# Fitting a minibinder to glutathione transferase

A phenylalanine on one of glutathione transferase's helices lay at the heart of this site, ringed by side chains from a 78-residue minibinder. The structures and binding effects described here are a model's presumably sensible guesses, and none was measured.

Target: MIKLHHLNQSRSLRILWLLEELGQPYEVVSYQRDATTHLAPQSLKQVHPLGKSPVIELDGQVLAESVAITELLIERFAADTLRPAPQSAEYGKYLQWMNFAESSIMVPLLLELFVNKAGITDNEFLSGYIAKEKHNLLSYLNDELEGKSFIVSDKLTGADFMLSFDLIMLAQRGLLNDYPHIKAYADSLSNIDSYQRALQLEAQYDASK

Starting binder: SEAERFVRDVRAAGLDSKAELEEALLPYAGDPKFLALLAIELARRIQEGDPSERAYASRFIRALASFLLDQYGFDFSH

Predicted complex (target, then binder):
Amino acid sequence: MIKLHHLNQSRSLRILWLLEELGQPYEVVSYQRDATTHLAPQSLKQVHPLGKSPVIELDGQVLAESVAITELLIERFAADTLRPAPQSAEYGKYLQWMNFAESSIMVPLLLELFVNKAGITDNEFLSGYIAKEKHNLLSYLNDELEGKSFIVSDKLTGADFMLSFDLIMLAQRGLLNDYPHIKAYADSLSNIDSYQRALQLEAQYDASK
Amino acid sequence: SEAERFVRDVRAAGLDSKAELEEALLPYAGDPKFLALLAIELARRIQEGDPSERAYASRFIRALASFLLDQYGFDFSH
Repeated sequence: MIKLHHLNQSRSLRILWLLEELGQPYEVVSYQRDATTHLAPQSLKQVHPLGKSPVIELDGQVLAESVAITELLIERFAADTLRPAPQSAEYGKYLQWMNFAESSIMVPLLLELFVNKAGITDNEFLSGYIAKEKHNLLSYLNDELEGKSFIVSDKLTGADFMLSFDLIMLAQRGLLNDYPHIKAYADSLSNIDSYQRALQLEAQYDASK
Repeated sequence: SEAERFVRDVRAAGLDSKAELEEALLPYAGDPKFLALLAIELARRIQEGDPSERAYASRFIRALASFLLDQYGFDFSH
């Protein structure tokens, strides 16, 4: 039995989408951010010492880190469909893109959004860092996605799940207008039926609170 | 500054991995002003520090961003 500890508006959406695509039975324990502060709830510390999400329970084991969770679930349930064969020429690129989001295009974006929320809007050191990193990382990804429907090959892989959260968020905020290949990719992923089912489930969990 | 002291103390304690740095940040999850000042200090060290200091600050700022995503998500309306 697979149990997902799912926090709303988090990287846990990657795993919720993967579970909908896999078609395996699973349960969700849903968590909500604090209504005032948006902080992750202290109750997550009952399942992980650092209060992280996503966390899965599988075969009596508790596992964190969305990259690791994605790889384990694919190895168990979709090794022939959601990853390239380990001996294939594509496998190295698959590993690279599985890890790219975390390594990661989100650092400058999150820092920009958070610092703006904190009211610090004119710091030269941070603004310079954000602008340079954002452009370098998004240009690199945009060039890679030219002529591609999926990041690794002609089919959906774990790497697409890992990139989805970050890129769809950027698209929703209008931050991909200069990166047309990323924008097209994010729009395409967001239209996949299993992704839309995952969004509906998250909305249902949020409404029940 | 408090942010300068924090970075120095965490480094002096030998904390270097993403998990260790995130653990050091946990007591400050409810202090967005401090976390923003910490981001500024790390960016300064990336720009002005020697190679070792830049490498450490680069790892720390990535851990900080991941921590912020875990704690706050993408909703910064408050």

That phenylalanine, the target's F114, belonged to a hydrophobic surface that met the binder's third and fourth helices and its tail. Charged target residues, including R11 and K52, lay nearby. Each variant was built on and compared with the baseline, the best design up to that point. Edits always name binder residues.

1. E23A and L35F changed a glutamate resting on the target's L50 and a leucine against its F114. The pair was predicted to be tolerated, and the baseline stood. The alanine only grazed L50, while the new ring kept the F114 contact, apparently with no net gain from its bulk.

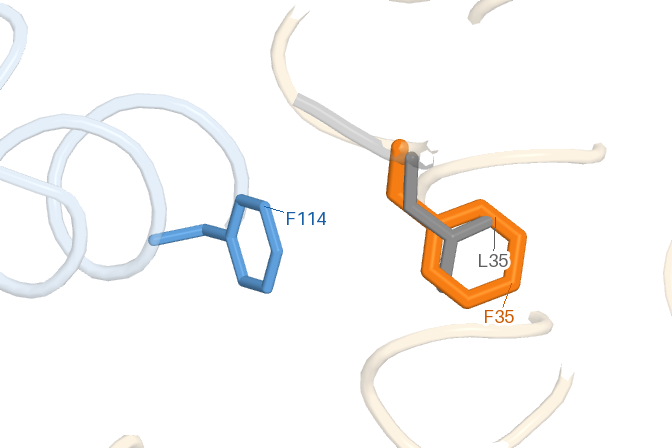
L35F beside the target's F114, with the old side chain gray, the new one orange and target residues blue. Here and below, any dashes link polar atoms that lie close in one sampled model; some don't hold up in repeat predictions, and the text doesn't count them.

2. L35P replaced the same leucine, and I61M an isoleucine lying against the target's L111 and Y129. These edits were also predicted to be tolerated, without displacing the baseline. Both new residues kept their partners, though the binder's P32 lost F114. Proline often disrupts helices, but may have been accommodated this near the start of one.

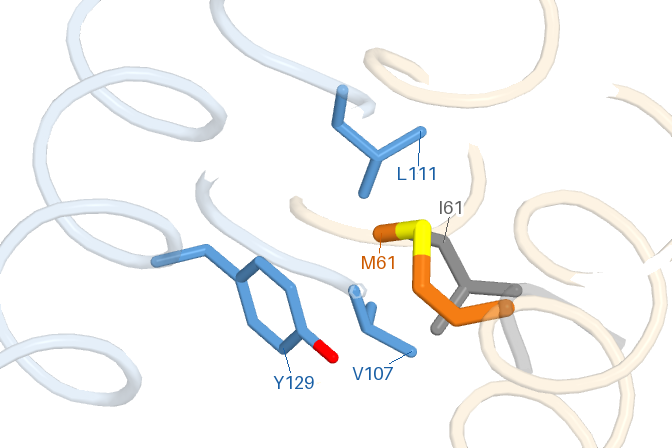
I61M with the target's V107, L111 and Y129.

3. I61L revisited that isoleucine, while D70N altered an aspartate that formed a salt bridge with the target's R11 and a backbone hydrogen bond with its R33. The prediction was that this was damaging, so it was dropped. Leucine kept the old contacts. Asparagine held R33 and touched K52 but lost the salt bridge, making the missing charge the likelier culprit.

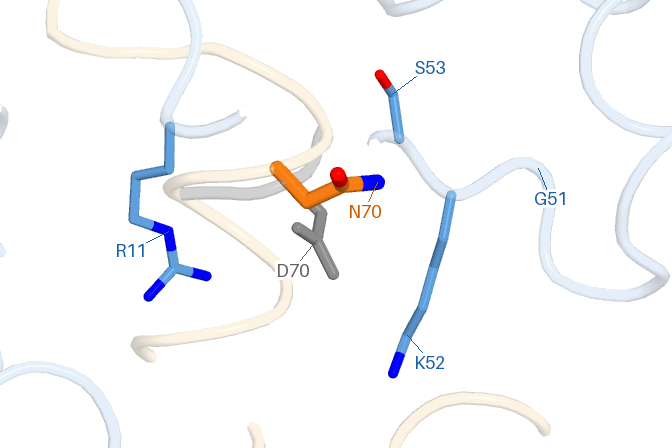
D70N among the target's R11, G51, K52 and S53.

4. L26F enlarged a leucine on the target's L50, and A65R an alanine against its V107. The variant was predicted to be severely damaging and was discarded. The model could not place the binder reliably. Arginine may have been too long and polar for a snug hydrophobic spot, although the phenylalanine could have contributed.

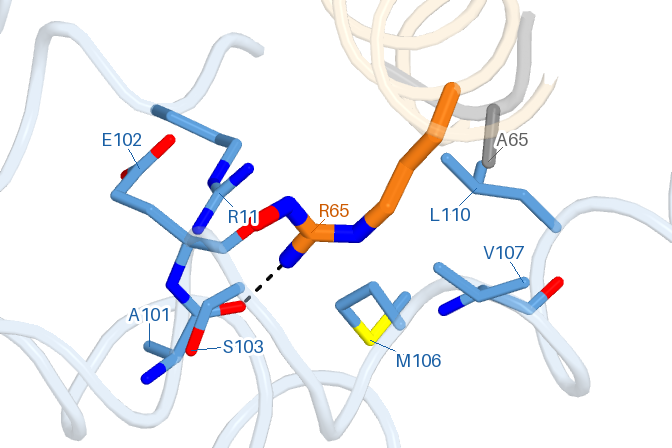
A65R with nearby target residues, including E102, M106, V107 and L110.

5. A43I changed an alanine facing the target's F125 and L126, and A65W again replaced the one on V107. This pair, too, was predicted to be severely damaging and was set aside. No trustworthy pose emerged. Crowding at position 65 would explain both this result and the previous one, but neither variant isolated it.

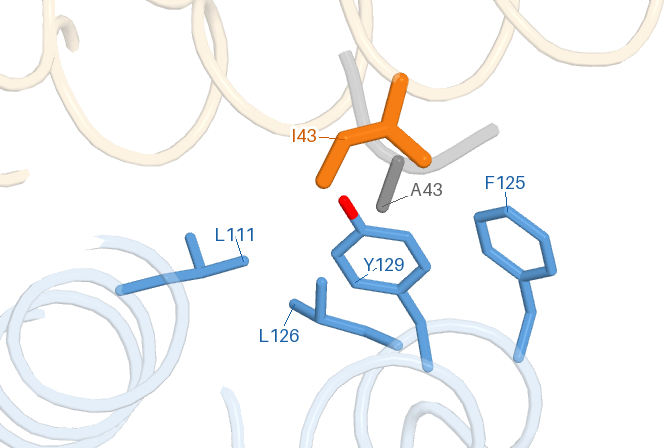
A43I beside the target's L111, F125, L126 and Y129.

6. E23R reversed a charge beside the target's L50, and P32E replaced a proline on its F114. Together they were predicted to be advantageous and became the baseline. Both contacts survived, and the glutamate added a salt bridge to the target's K117. Long charged side chains can lean on a hydrophobic patch while their tips stay in water, which may have suited both positions.

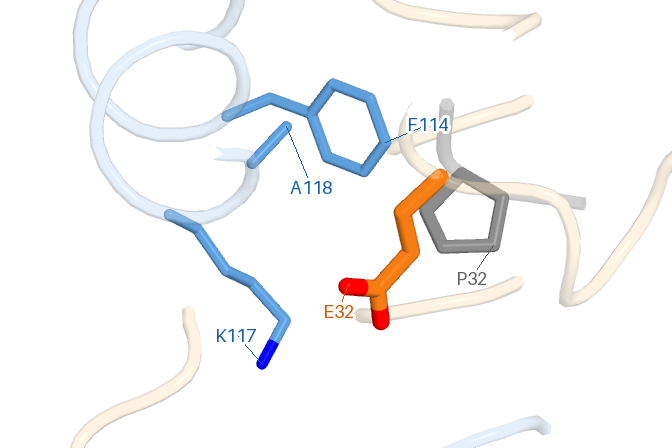
P32E with the target's F114, K117 and A118.

7. Q47K and E48A changed two residues on the target's F125, the glutamine also hydrogen bonding to its backbone. F74M replaced a tail ring nestled among the target's M106, L110, L113, F165 and M169. The trio was predicted to be tolerated but was not kept. Lysine lost the hydrogen bond, and alanine had no stable contact. Methionine retained M106, F165 and M169 and made a backbone hydrogen bond to R173, perhaps flexing enough to stand in for the ring.

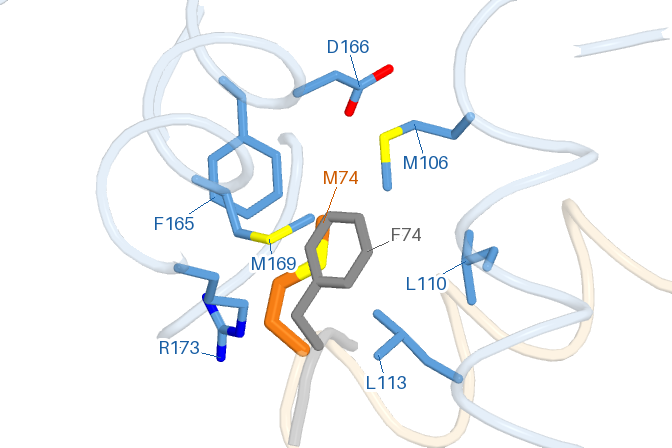
F74M among target residues including M106, L110, F165 and M169.

8. A39K replaced an alanine that grazed the target's L111, V115 and L126, R44A shortened an arginine on its F125, and F74I swapped the tail ring again. The predicted effect was severely damaging, leaving the baseline in place. The binder had no dependable pose. A charge forced among hydrophobic residues or a poorly fitting branched side chain could each have been responsible.

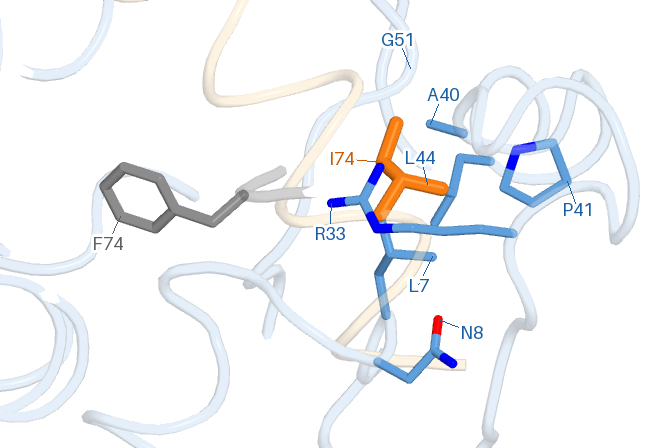
F74I, with the variant overlaid on the earlier design's pose, near the target's L7, R33, A40 and P41.

9. R62H changed an arginine that touched the target's V107 and hydrogen bonded to its S103 backbone, while S77H changed a serine with no lasting contact. Both together were predicted to be tolerated, and the baseline held. The binder's H62 kept V107 without the hydrogen bond, which therefore seemed dispensable. Its H77 just brushed the target's K117.

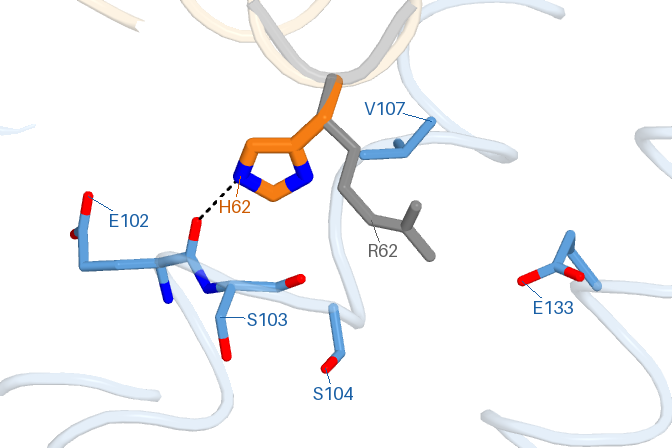
R62H near the target's E102, S103, S104, V107 and E133.

10. A43V enlarged the alanine on the target's F125 and L126, D75N neutralized an aspartate skimming its H38 and R173, and S77H again replaced the free serine. This set was predicted to be advantageous and was carried forward. Valine reached F125, Y129 and I130, asparagine hydrogen bonded to H38, and histidine brushed K117. Fuller hydrophobic packing and the new hydrogen bond were both plausible contributors.

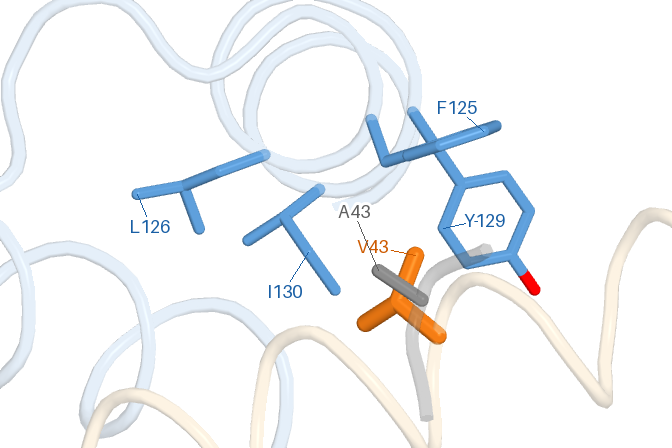
A43V with the target's F125, L126, Y129 and I130.

11. R23I replaced the arginine on the target's L50, and E48D shortened a glutamate that grazed its F125. The variant was predicted to be damaging and was rejected. Isoleucine still met L50, while aspartate made no stable contact. Those contacts explain little, though both new residues favor helices less than the old ones.

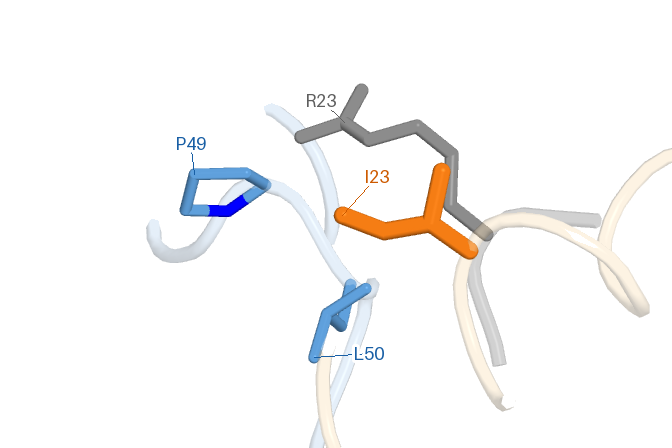
R23I beside the target's P49 and L50.

12. D70E lengthened the aspartate that now bridged the target's R11 and K52. F76L replaced a ring against the target's L110, L113, F114 and K117. The combination was predicted to be severely damaging, so the baseline remained. Glutamate kept the R11 bridge and reached the target's S53 but lost its ion pair with K52, while leucine lost L110. Reach may have mattered at either position.

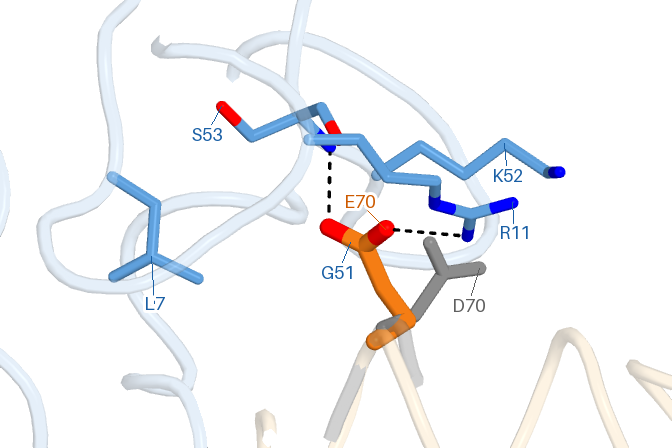
D70E among the target's L7, R11, G51, K52 and S53.

13. A57G changed an alanine with no persistent target contact, and R62H again replaced the arginine on the target's V107. The pair was predicted to be advantageous and formed the next baseline. Histidine now lay against the target's M106 as well as V107, while glycine stayed clear. Since R62H had brought no gain in variant 9, any benefit may have depended on the glycine or the intervening edits.

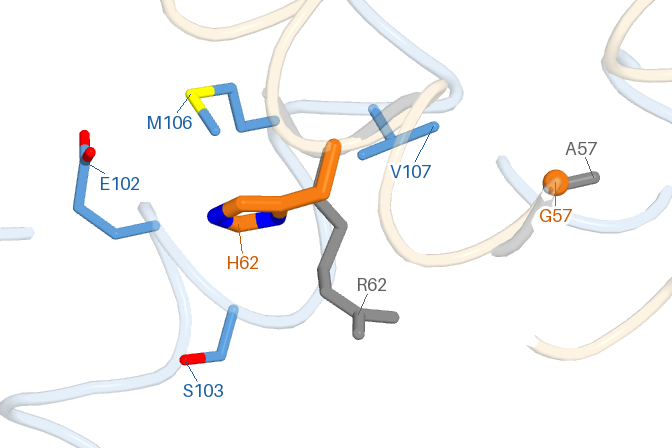
R62H and A57G with the target's E102, S103, M106 and V107.

14. A19I enlarged an alanine barely reaching the target's L50, E48K reversed a charge on its F125, and S58D changed a serine with no regular partner. These were predicted to be tolerated and were not adopted. Isoleucine settled on L50, lysine kept F125, and aspartate found no partner. Extra packing at this edge seemed to count for little.

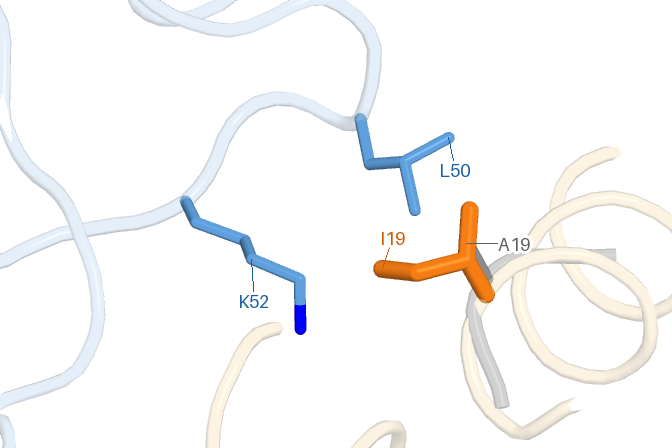
A19I near the target's L50 and K52.

15. I40A trimmed an isoleucine lying against the target's I120, N123 and L126, and E48K again replaced the glutamate on F125. Predicted to be tolerated, the variant left the baseline unchanged. Lysine kept F125, and the alanine only skimmed N123 and L126. The binder's A36 picked up I120, possibly offsetting the loss.

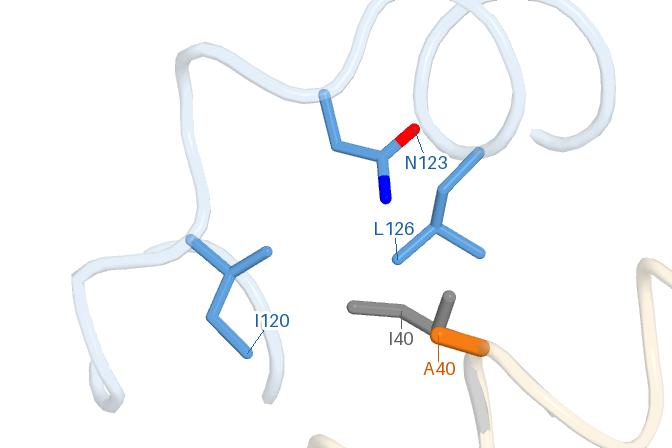
I40A with the target's I120, N123 and L126.

16. A65T changed the alanine against the target's M106 and V107. F74L replaced the ring contacting its L109, L110, L113, F165, D166 and M169. The pair was predicted to be severely damaging and was not kept. Threonine added L110, but neighboring binder residues lost contacts with M106 and L110, as though nudged away. Of the ring's packing partners, leucine kept only F165 and M169. Methionine had also shed contacts here without harm, so crowding at position 65 may have mattered more.

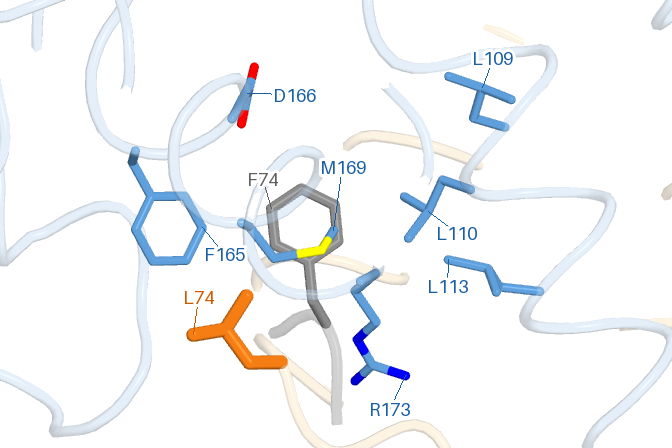
F74L among target residues including L110, L113, F165 and M169.

The best design was variant 13, carrying E23R, P32E, A43V, A57G, R62H, D75N and S77H. It was predicted to bind far better than the start, with a confidently modelled interface. In the final model, the binder's E32 lacked its salt bridge and N75 bonded to the target's Q9 instead of H38, so those polar contacts were uncertain.

Final binder: SEAERFVRDVRAAGLDSKAELERALLPYAGDEKFLALLAIELVRRIQEGDPSERAYGSRFIHALASFLLDQYGFNFHH

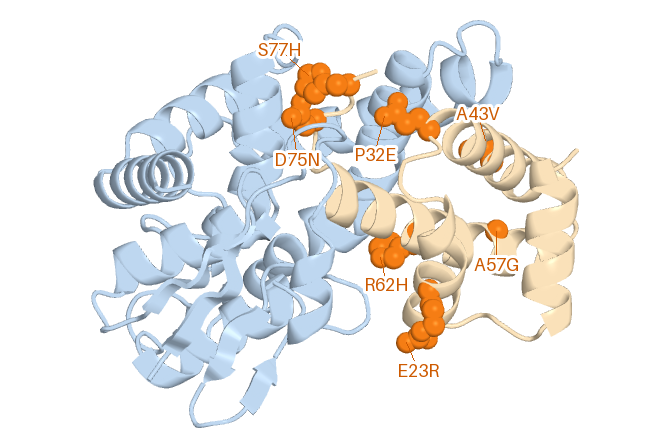
The final complex, with the target pale blue, the binder pale orange and side chains differing from the start as orange spheres.

For this target, the predictions favored broad hydrophobic coverage. The binder's L35, L68, Y72 and F76 surrounded the target's F114, while F74 filled the pocket by L110, F165 and M169, where methionine also served. Valine at 43 suited the target's F125 and Y129, and histidine at 62 suited its M106 and V107. The favored polar anchor was aspartate at 70, paired with the target's R11 and K52. Arginine at 23 and glutamate at 32 suited the rim, while positions 35 and 40 were forgiving.

The predictions argued against anything larger than alanine at 65, a neutral or longer side chain at 70, leucine or isoleucine at 74, leucine at 76 and lysine at 39. Each came with other edits, so the individual blame remained an inference.